The target is a bacterial YbjN domain-containing protein: MMKIKYIGLGLVLALNFTSVAADPPANASSVQAHLEFEGYDISMNSSRMKATHSTELNFFIKKYRGGMLVTSFFGGNDYSKSNRNGFLKAINQLNAKAAAGRYYIDSDGDLAIEAFYPGTYDKKSFANFLETFELERTHLTEMGDEITNYLD

The starting design is a helical minibinder of 94 residues: GMDEDVRLQNRAFIALLRYKIYATAGRLTPETRERDAVIVGLDLQFRAAQGSPRFALSPLEEEYLRAFEAAVRDGSPESEAAVERALERLAEAL

Structure prediction before any mutation:
């Protein structure tokens, strides 16, 4: 632990994104209101809604084909880049467990967890969708170091 | 594709999970413990700095952050041991 002193201040400064308080769009959706009621902090990032939460999976939402595409990311580490076949094998195992979404490696080399909510917002349907999307994170716990060896 | 604050929070989950796996398997080393402790500590500092109820820390997370910051300041064996105890409690709650 004596090495903790080397890292803390510099990394914090690199990650200090002051959110210029962008108000929700003037036509803020029922989706944003739903998520805020569930305790999410909502902001726009480019053309995506960013949802962050103290205990639940963080994710992005964008409009897609009359519905919503919901995506969360976990950083791929150097081992994952050097051992792509092993990483893909682990991802195949995750997909075998998946019920609500899919796992893949995105163009940045990160693990993406992604699900499609078809159709327009409905309170009960969307709540159930989010609950099952959160289940995908628990598959990471079940796989243990078979997947965490590839993640930051 | 991911904002740094989302990446940091998701990274903290992985760090806690990795710590729990290594601890259970008897595979902890000083190096892996320190790496994971730093990732978690930085996430909690970021969340505390937001000043929003949305990023409020749990009692275990508050205990961890206090221990982490104390260890950063003085680096004593006592402060490092407090970090280790707090990390164990956080990982047990995972």
């Amino acid at each position: 632990m004596m090495k903790i002193k080397y890292i803390g201040l510099g990394l914090v400064l690199a990650l200090n994104f002051t959110s210029v308080a962008a108000d929700p769009p003037a036509n803020a959706s029922s989706v944003q209101a739903h998520l805020e009621f569930e305790g999410y902090d909502i902001s726009m990032n480019s053309s995506r809604m960013k949802a962050t939460h103290s205990t639940e999976l963080n994710f992005f939402i964008k409009k897609y084909r009359g519905g919503m595409l919901v995506t969360s990311f976990f950083g791929g580490n150097d081992y994952s880049k050097s051992n792509r076949n092993g990483f893909l094998k682990a991802i195949n195992q995750l997909n075998a467990k998946a019920a609500a979404g899919r796992y893949y490696i995105d163009s940045d080399g990160d693990l993406a967890i992604e699900a499609f909510y078809p159709g327009t917002y409905d309170k009960k349907s969307f709540a159930n969708f989010l609950e099952t999307f959160e289940l995908e994170r628990t598959h990471l716990t079940e796989m243990g170091d078979e997947i965490t060896n590839y993640l930051d | 594709g991911m904002d740094e604050d989302v990446r940091l929070q998701n990274r903290a989950f992985i760090a806690l999970l990795r710590y729990k796996i290594y601890a259970t398997a008897g595979r902890l080393t000083p190096e892996t413990r320190e790496r994971d402790a730093v990732i978690v500590g930085l996430d909690l500092q970021f969340r505390a700095a937001q000043g929003s109820p949305r990023f409020a820390l749990s009692p275990l997370e508050e205990e961890y952050l206090r221990a982490f910051e104390a260890a950063v300041r003085d680096g004593s064996p006592e402060s490092e041991a407090a970090v280790e105890r707090a990390l164990e409690r956080l990982a047990e709650a995972l």

The site on the target spans a strand surface carrying Lys50, Thr52, Phe60, Phe73 and Phe74, the loop around Asn58, and a helical stretch from Arg137 to Asn149. The binder lays its first helix across this surface, and its loop around position 55 reaches the target's Asp41. All structures and binding effects here are computational predictions, with no experiment behind them. Each step mutates the reference, meaning the best binder so far, and is compared with it.

Step 1 combines Asp5Thr, Phe13Gln and Leu17Val, and predicted affinity decreases sharply. In the reference, Asp5 forms a salt bridge with the target's Lys50, Phe13 rests against its Phe74 and Arg137, and Leu17 meets its Thr141 and Thr148. The variant has no reliable modelled placement. Removing a charge, an aromatic ring and some hydrophobic reach could each hurt, but their effects cannot be separated.

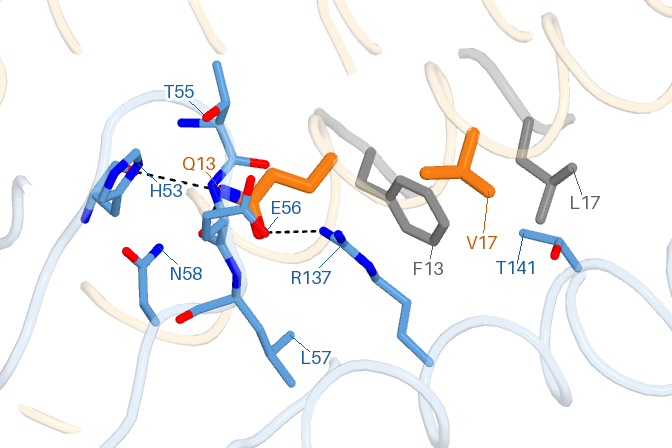
Phe13Gln and Leu17Val near the target's Leu57, Arg137 and Thr141, with old side chains in gray, new ones in orange and target residues in blue. Throughout, dashed lines are the polar contacts of just the one model drawn; some don't hold up in repeat predictions, and the text doesn't count them.

In step 2, Phe13Leu alone is predicted to be deleterious. The binding geometry again becomes uncertain. Leucine keeps the hydrophobic character, so the result suggests that the ring's size or flat shape matters beside the target's Phe74 and Arg137.

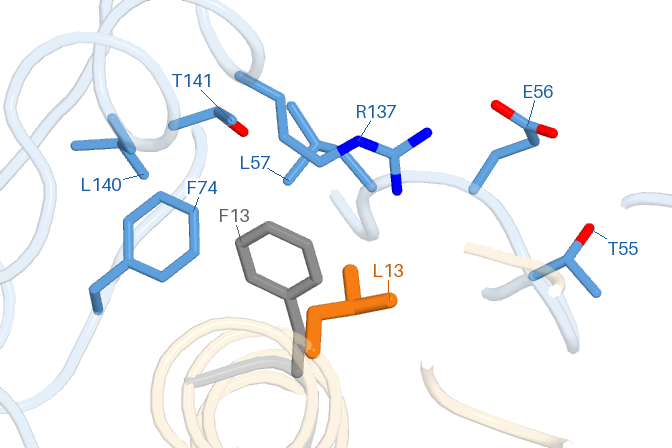
Phe13Leu beside the target's Leu57, Phe74, Arg137 and Leu140.

Step 3 makes Asn10Asp, Glu34Gln and Ala71Gly, and predicted binding is weaker. No convincing complex emerges. Asn10 normally hydrogen bonds to the target's Asn58, Ser72 and Phe73 backbone, and aspartate lacks its hydrogen-donating amide. That is a plausible cause, although Glu34 also bonds to the backbone of the target's Lys3 and Ile4, and glycine can destabilize the third helix at position 71.

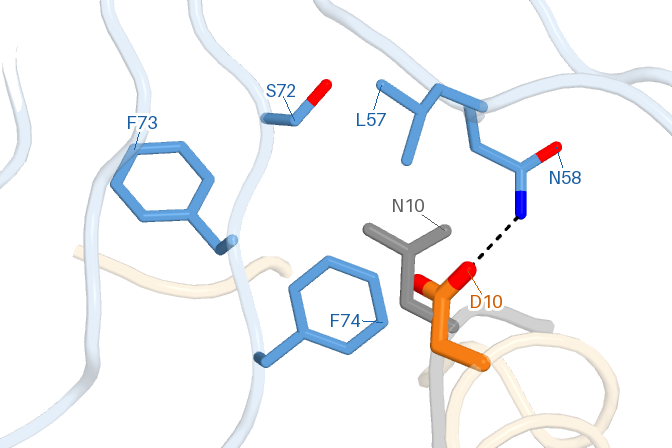
Asn10Asp among the target's Asn58, Ser72, Phe73 and Phe74.

Step 4, Arg7Gly, is predicted to be neutral, so the reference stays. Arg7 only grazes the target's Asp110 in this pose, which may explain why it can be spared. The binder shifts, gaining a backbone hydrogen bond from Gly1 to the target's Asp106 while Phe13 and Glu34 lose some contacts.

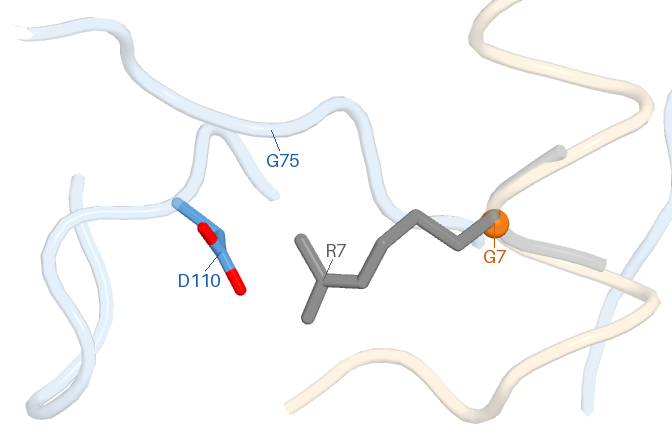
Arg7Gly near the target's Gly75 and Asp110.

With Gly1Phe, Leu42Met and Val72Asp in step 5, predicted affinity is essentially unchanged, and none is kept. The new ring lies against the target's Phe60 and Phe73, while the binder's Met2 loses its hold on Phe73. Positions 42 and 72 give up their contacts with the target's N-terminal segment. Gains and losses may cancel, or these contacts may contribute little.

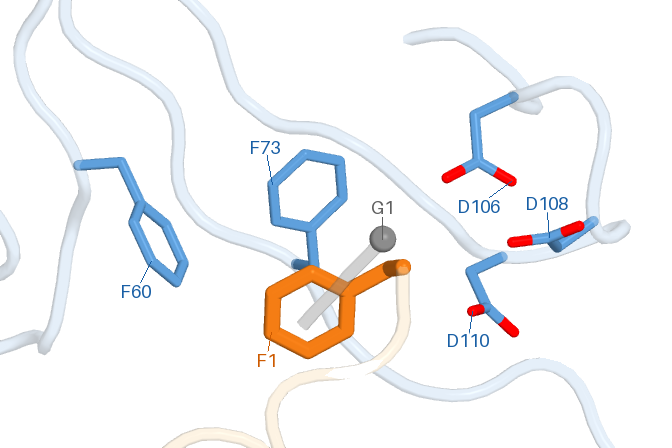
Gly1Phe near the target's Phe60, Phe73 and Asp108.

Step 6 introduces Asp3Asn, Asp5Ser and Glu34Tyr, a set computed to be unfavorable. Both aspartates pair with the target's Lys50 in the reference, and neutral replacements cannot form those salt bridges. Tyrosine also replaces the carboxylate that bonds to the target's N-terminal backbone. Without a dependable pose, the cause remains open.

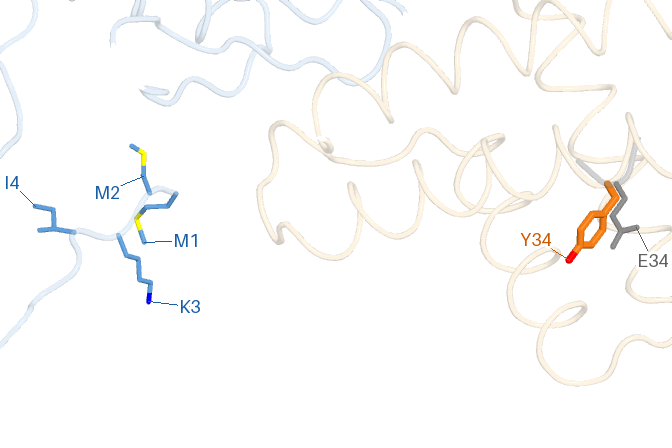
Glu34Tyr beside the target's Met1, Met2, Lys3 and Ile4.

Step 7 brings Asp5Tyr, Phe55Leu and Phe68His, and predicted affinity increases greatly. Tyr5 trades the salt bridge to the target's Lys50 for packing against its Thr52. Leu55 retains the target's Asp41 and Thr52 as partners and adds His53, while His68, in the third helix, leaves the target's Ile4. As the binder resettles, its Arg54 gains a hydrogen bond to the target's Glu36 backbone, though Met2, Asn10 and Phe13 each give up an interaction. A closer fit around Thr52 is a reasonable reading, but no single mutation can take the credit. All three are carried forward in the new reference.

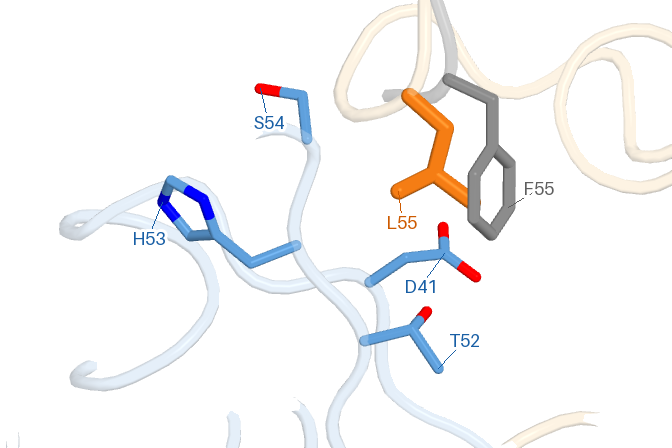
Phe55Leu beside the target's Asp41, Thr52, His53 and Ser54.

In step 8, Arg7Lys, Gln9Asn and Tyr22Met give lower predicted affinity. In the current reference, Arg7 lies on the target's Phe73 and forms a salt bridge with its Asp110, and Gln9 hydrogen bonds to its Asn58. Lys7 and Asn9 preserve these interactions, and Met22 loses only a faint touch on the target's Asn149. The pose moves, but the contacts do not explain the decline.

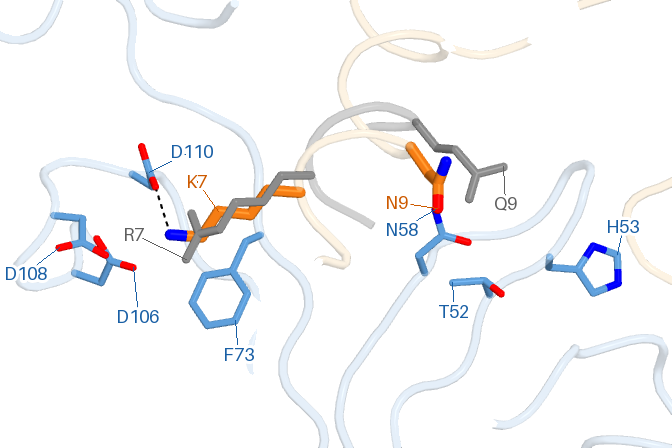
Gln9Asn and Arg7Lys near the target's Asn58, Phe73 and Asp110.

Step 9 tests Ile14Trp, and predicted binding is much weaker. Ile14 sits against the target's Phe74, Thr148 and Leu151, and tryptophan extends to Leu140, Ile147 and Asp152 as well. However, the binder moves, and despite new contacts from Arg7 and Arg18, its Leu17, Ile21 and Arg54 all lose interactions. The indole is probably too bulky to let the helix seat as before. Touching more of the target need not mean fitting it better.

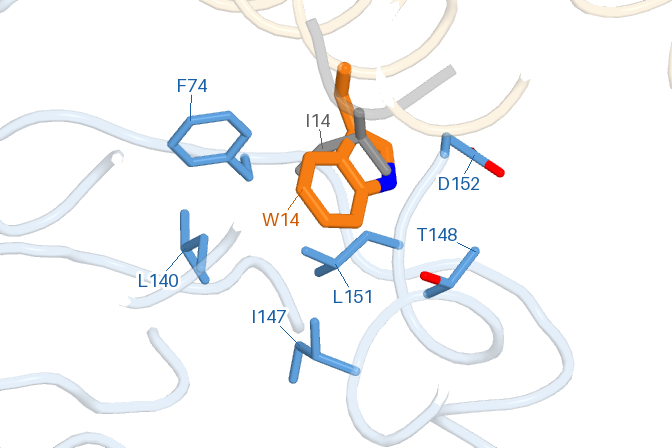
Ile14Trp among the target's Phe74, Leu140, Thr148 and Leu151.

Asn10Leu, Arg11Tyr and Ser52Arg, in step 10, are predicted to be strongly deleterious. The variant finds no trustworthy placement. Leucine's side chain cannot reproduce Asn10's hydrogen bonds to the target's Ser72 and the backbone of Asn58 and Phe73. The other mutations disturb Arg11's contact with the target's Asp152 and Ser52's hydrogen bond to its Asp41. Together with step 3, this points toward an amide at position 10, though neither step isolates it.

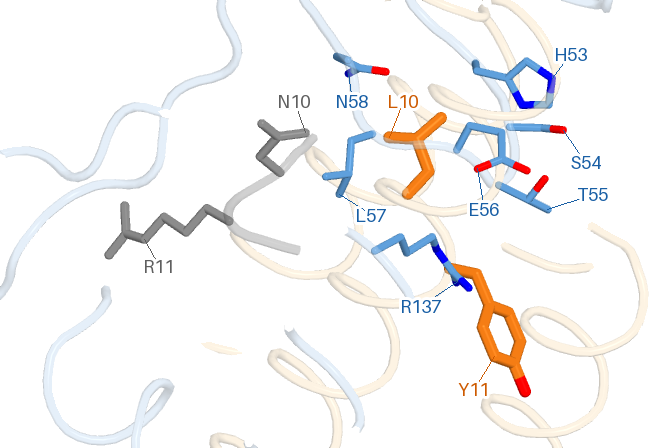
Asn10Leu and Arg11Tyr, overlaid on the earlier design's pose, with the target's Leu57, Asn58 and Arg137.

Step 11 joins Gln9Asn, Phe13Tyr and Leu17Trp, and predicted affinity is far lower. Asn9 and Trp17 keep the partners of the residues they replace. Phe13 lies against the target's Leu57, Arg137 and Leu140, whereas Tyr13 leaves both leucines and meets Arg137 and Thr141. The binder's Ile14 also slips off the target's Thr148. The hydroxyl may suit this hydrophobic patch poorly, or the bulk at position 17 may displace the helix.

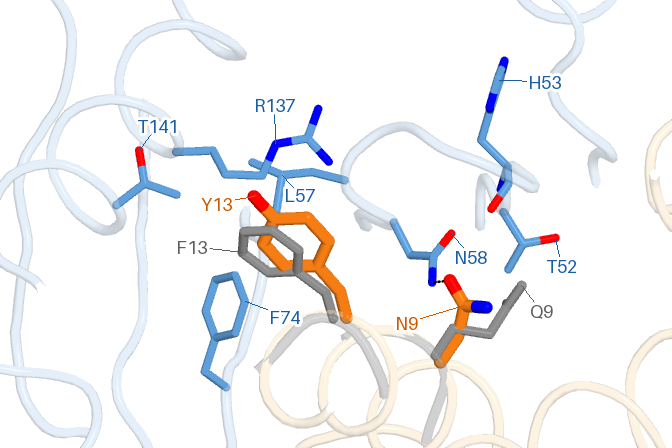
Phe13Tyr and Gln9Asn near the target's Leu57, Asn58, Arg137 and Thr141.

For step 12, Arg7Val, Gln9Leu and Leu55Ser are computed to be highly unfavorable. The model cannot place this variant with confidence. Valine cannot form a salt bridge with the target's Asp110, leucine cannot hydrogen bond to its Asn58, and serine offers little bulk against its Thr52 and His53. Any of these could contribute. The tolerance at position 7 in step 4 belongs to an earlier pose and may no longer apply.

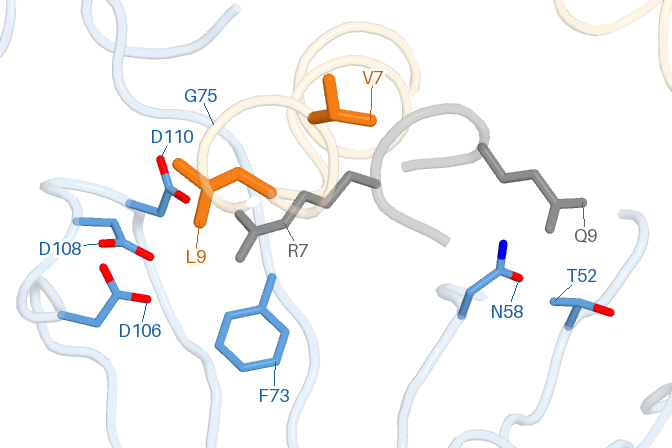
Gln9Leu and Arg7Val, overlaid on the earlier design's pose, near the target's Asn58, Phe73 and Asp110.

Step 13, Ile21Thr, is predicted to be beneficial. Isoleucine contacts the target's Gly144 and Asp145, while threonine touches only Asp145. A smaller, more polar side chain may be more comfortable beside a carboxylate, although no new hydrogen bond from it is seen. Thr21 becomes part of the reference.

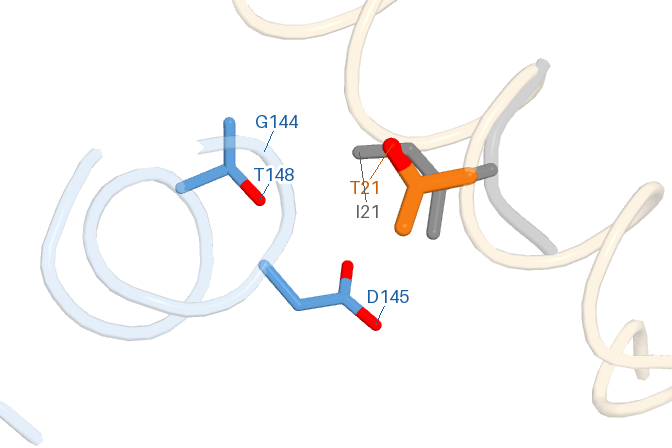
Ile21Thr beside the target's Gly144, Asp145 and Thr148.

In step 14, Asp43Tyr makes predicted affinity decrease. Asp43, in the second helix, has no lasting target contact, and tyrosine merely brushes the target's Ser54. Yet the binder shifts. Its Asp3 gains a salt bridge to the target's Lys50, but Asn10 loses its bonds to the target's Ser72 and Asn58 backbone, bonding to Asn58 differently, and Phe13 leaves the target's Leu57. The cost therefore seems indirect.

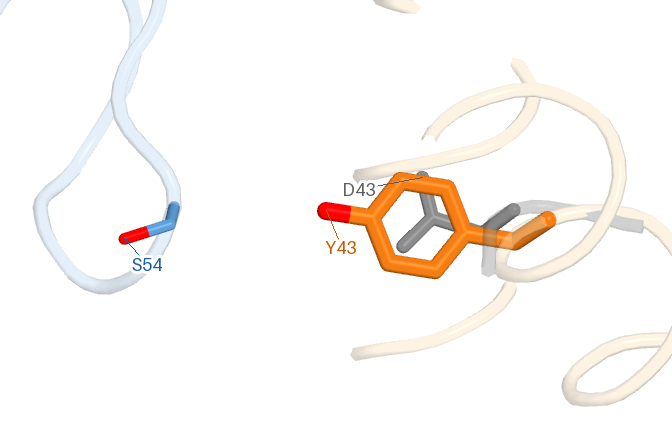
Asp43Tyr near the target's Ser54.

Step 15 makes Leu55Met, and predicted binding is far weaker. Methionine meets the same target residues, Asp41, Thr52 and His53, and the shifted pose even brings the binder's Met2 onto the target's Phe73. These contacts do not account for the drop. Leucine's compact, branched shape may simply fit better than a flexible chain.

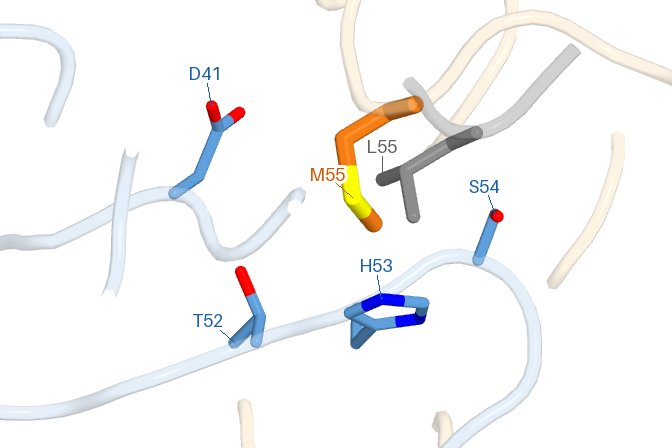
Leu55Met beside the target's Asp41, Thr52 and His53.

The best design overall comes from step 13 and carries Asp5Tyr, Ile21Thr, Phe55Leu and Phe68His. Its interface is modelled with confidence, and its predicted affinity is far higher than that of the start: GMDEYVRLQNRAFIALLRYKTYATAGRLTPETRERDAVIVGLDLQFRAAQGSPRLALSPLEEEYLRAHEAAVRDGSPESEAAVERALERLAEAL

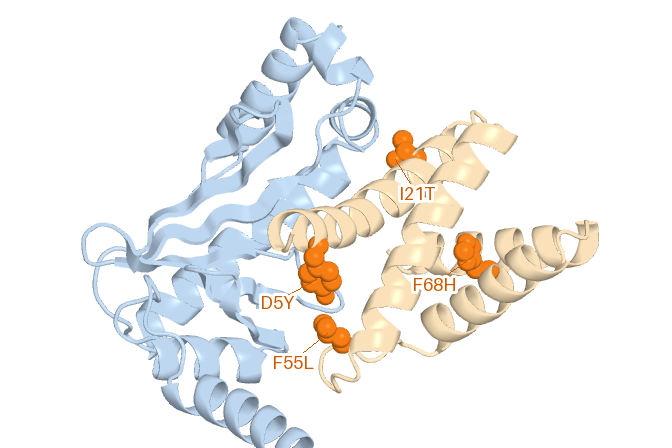
The final complex, with the target in pale blue, the binder in pale orange and side chains that differ from the start as orange spheres.

The predictions favor a binder whose first helix carries the interface with closely sized side chains. Position 13 prefers phenylalanine against the target's Leu57, Arg137 and Leu140, position 14 isoleucine rather than tryptophan against Phe74, Thr148 and Leu151, and position 21 a small polar threonine beside Asp145. In the loop, position 55 prefers leucine to methionine against the target's Asp41, Thr52 and His53. Evidence from combined mutations is less direct, but supports Tyr5 on the target's Thr52, Arg7 at its Asp110, the amides of Gln9 and Asn10 around its Asn58 and Ser72, and Leu17 on its Thr141 and Thr148. The changes to avoid are extra bulk along this helix face, loss of those amides, and peripheral mutations that pull Asn10 and Phe13 away from their partners.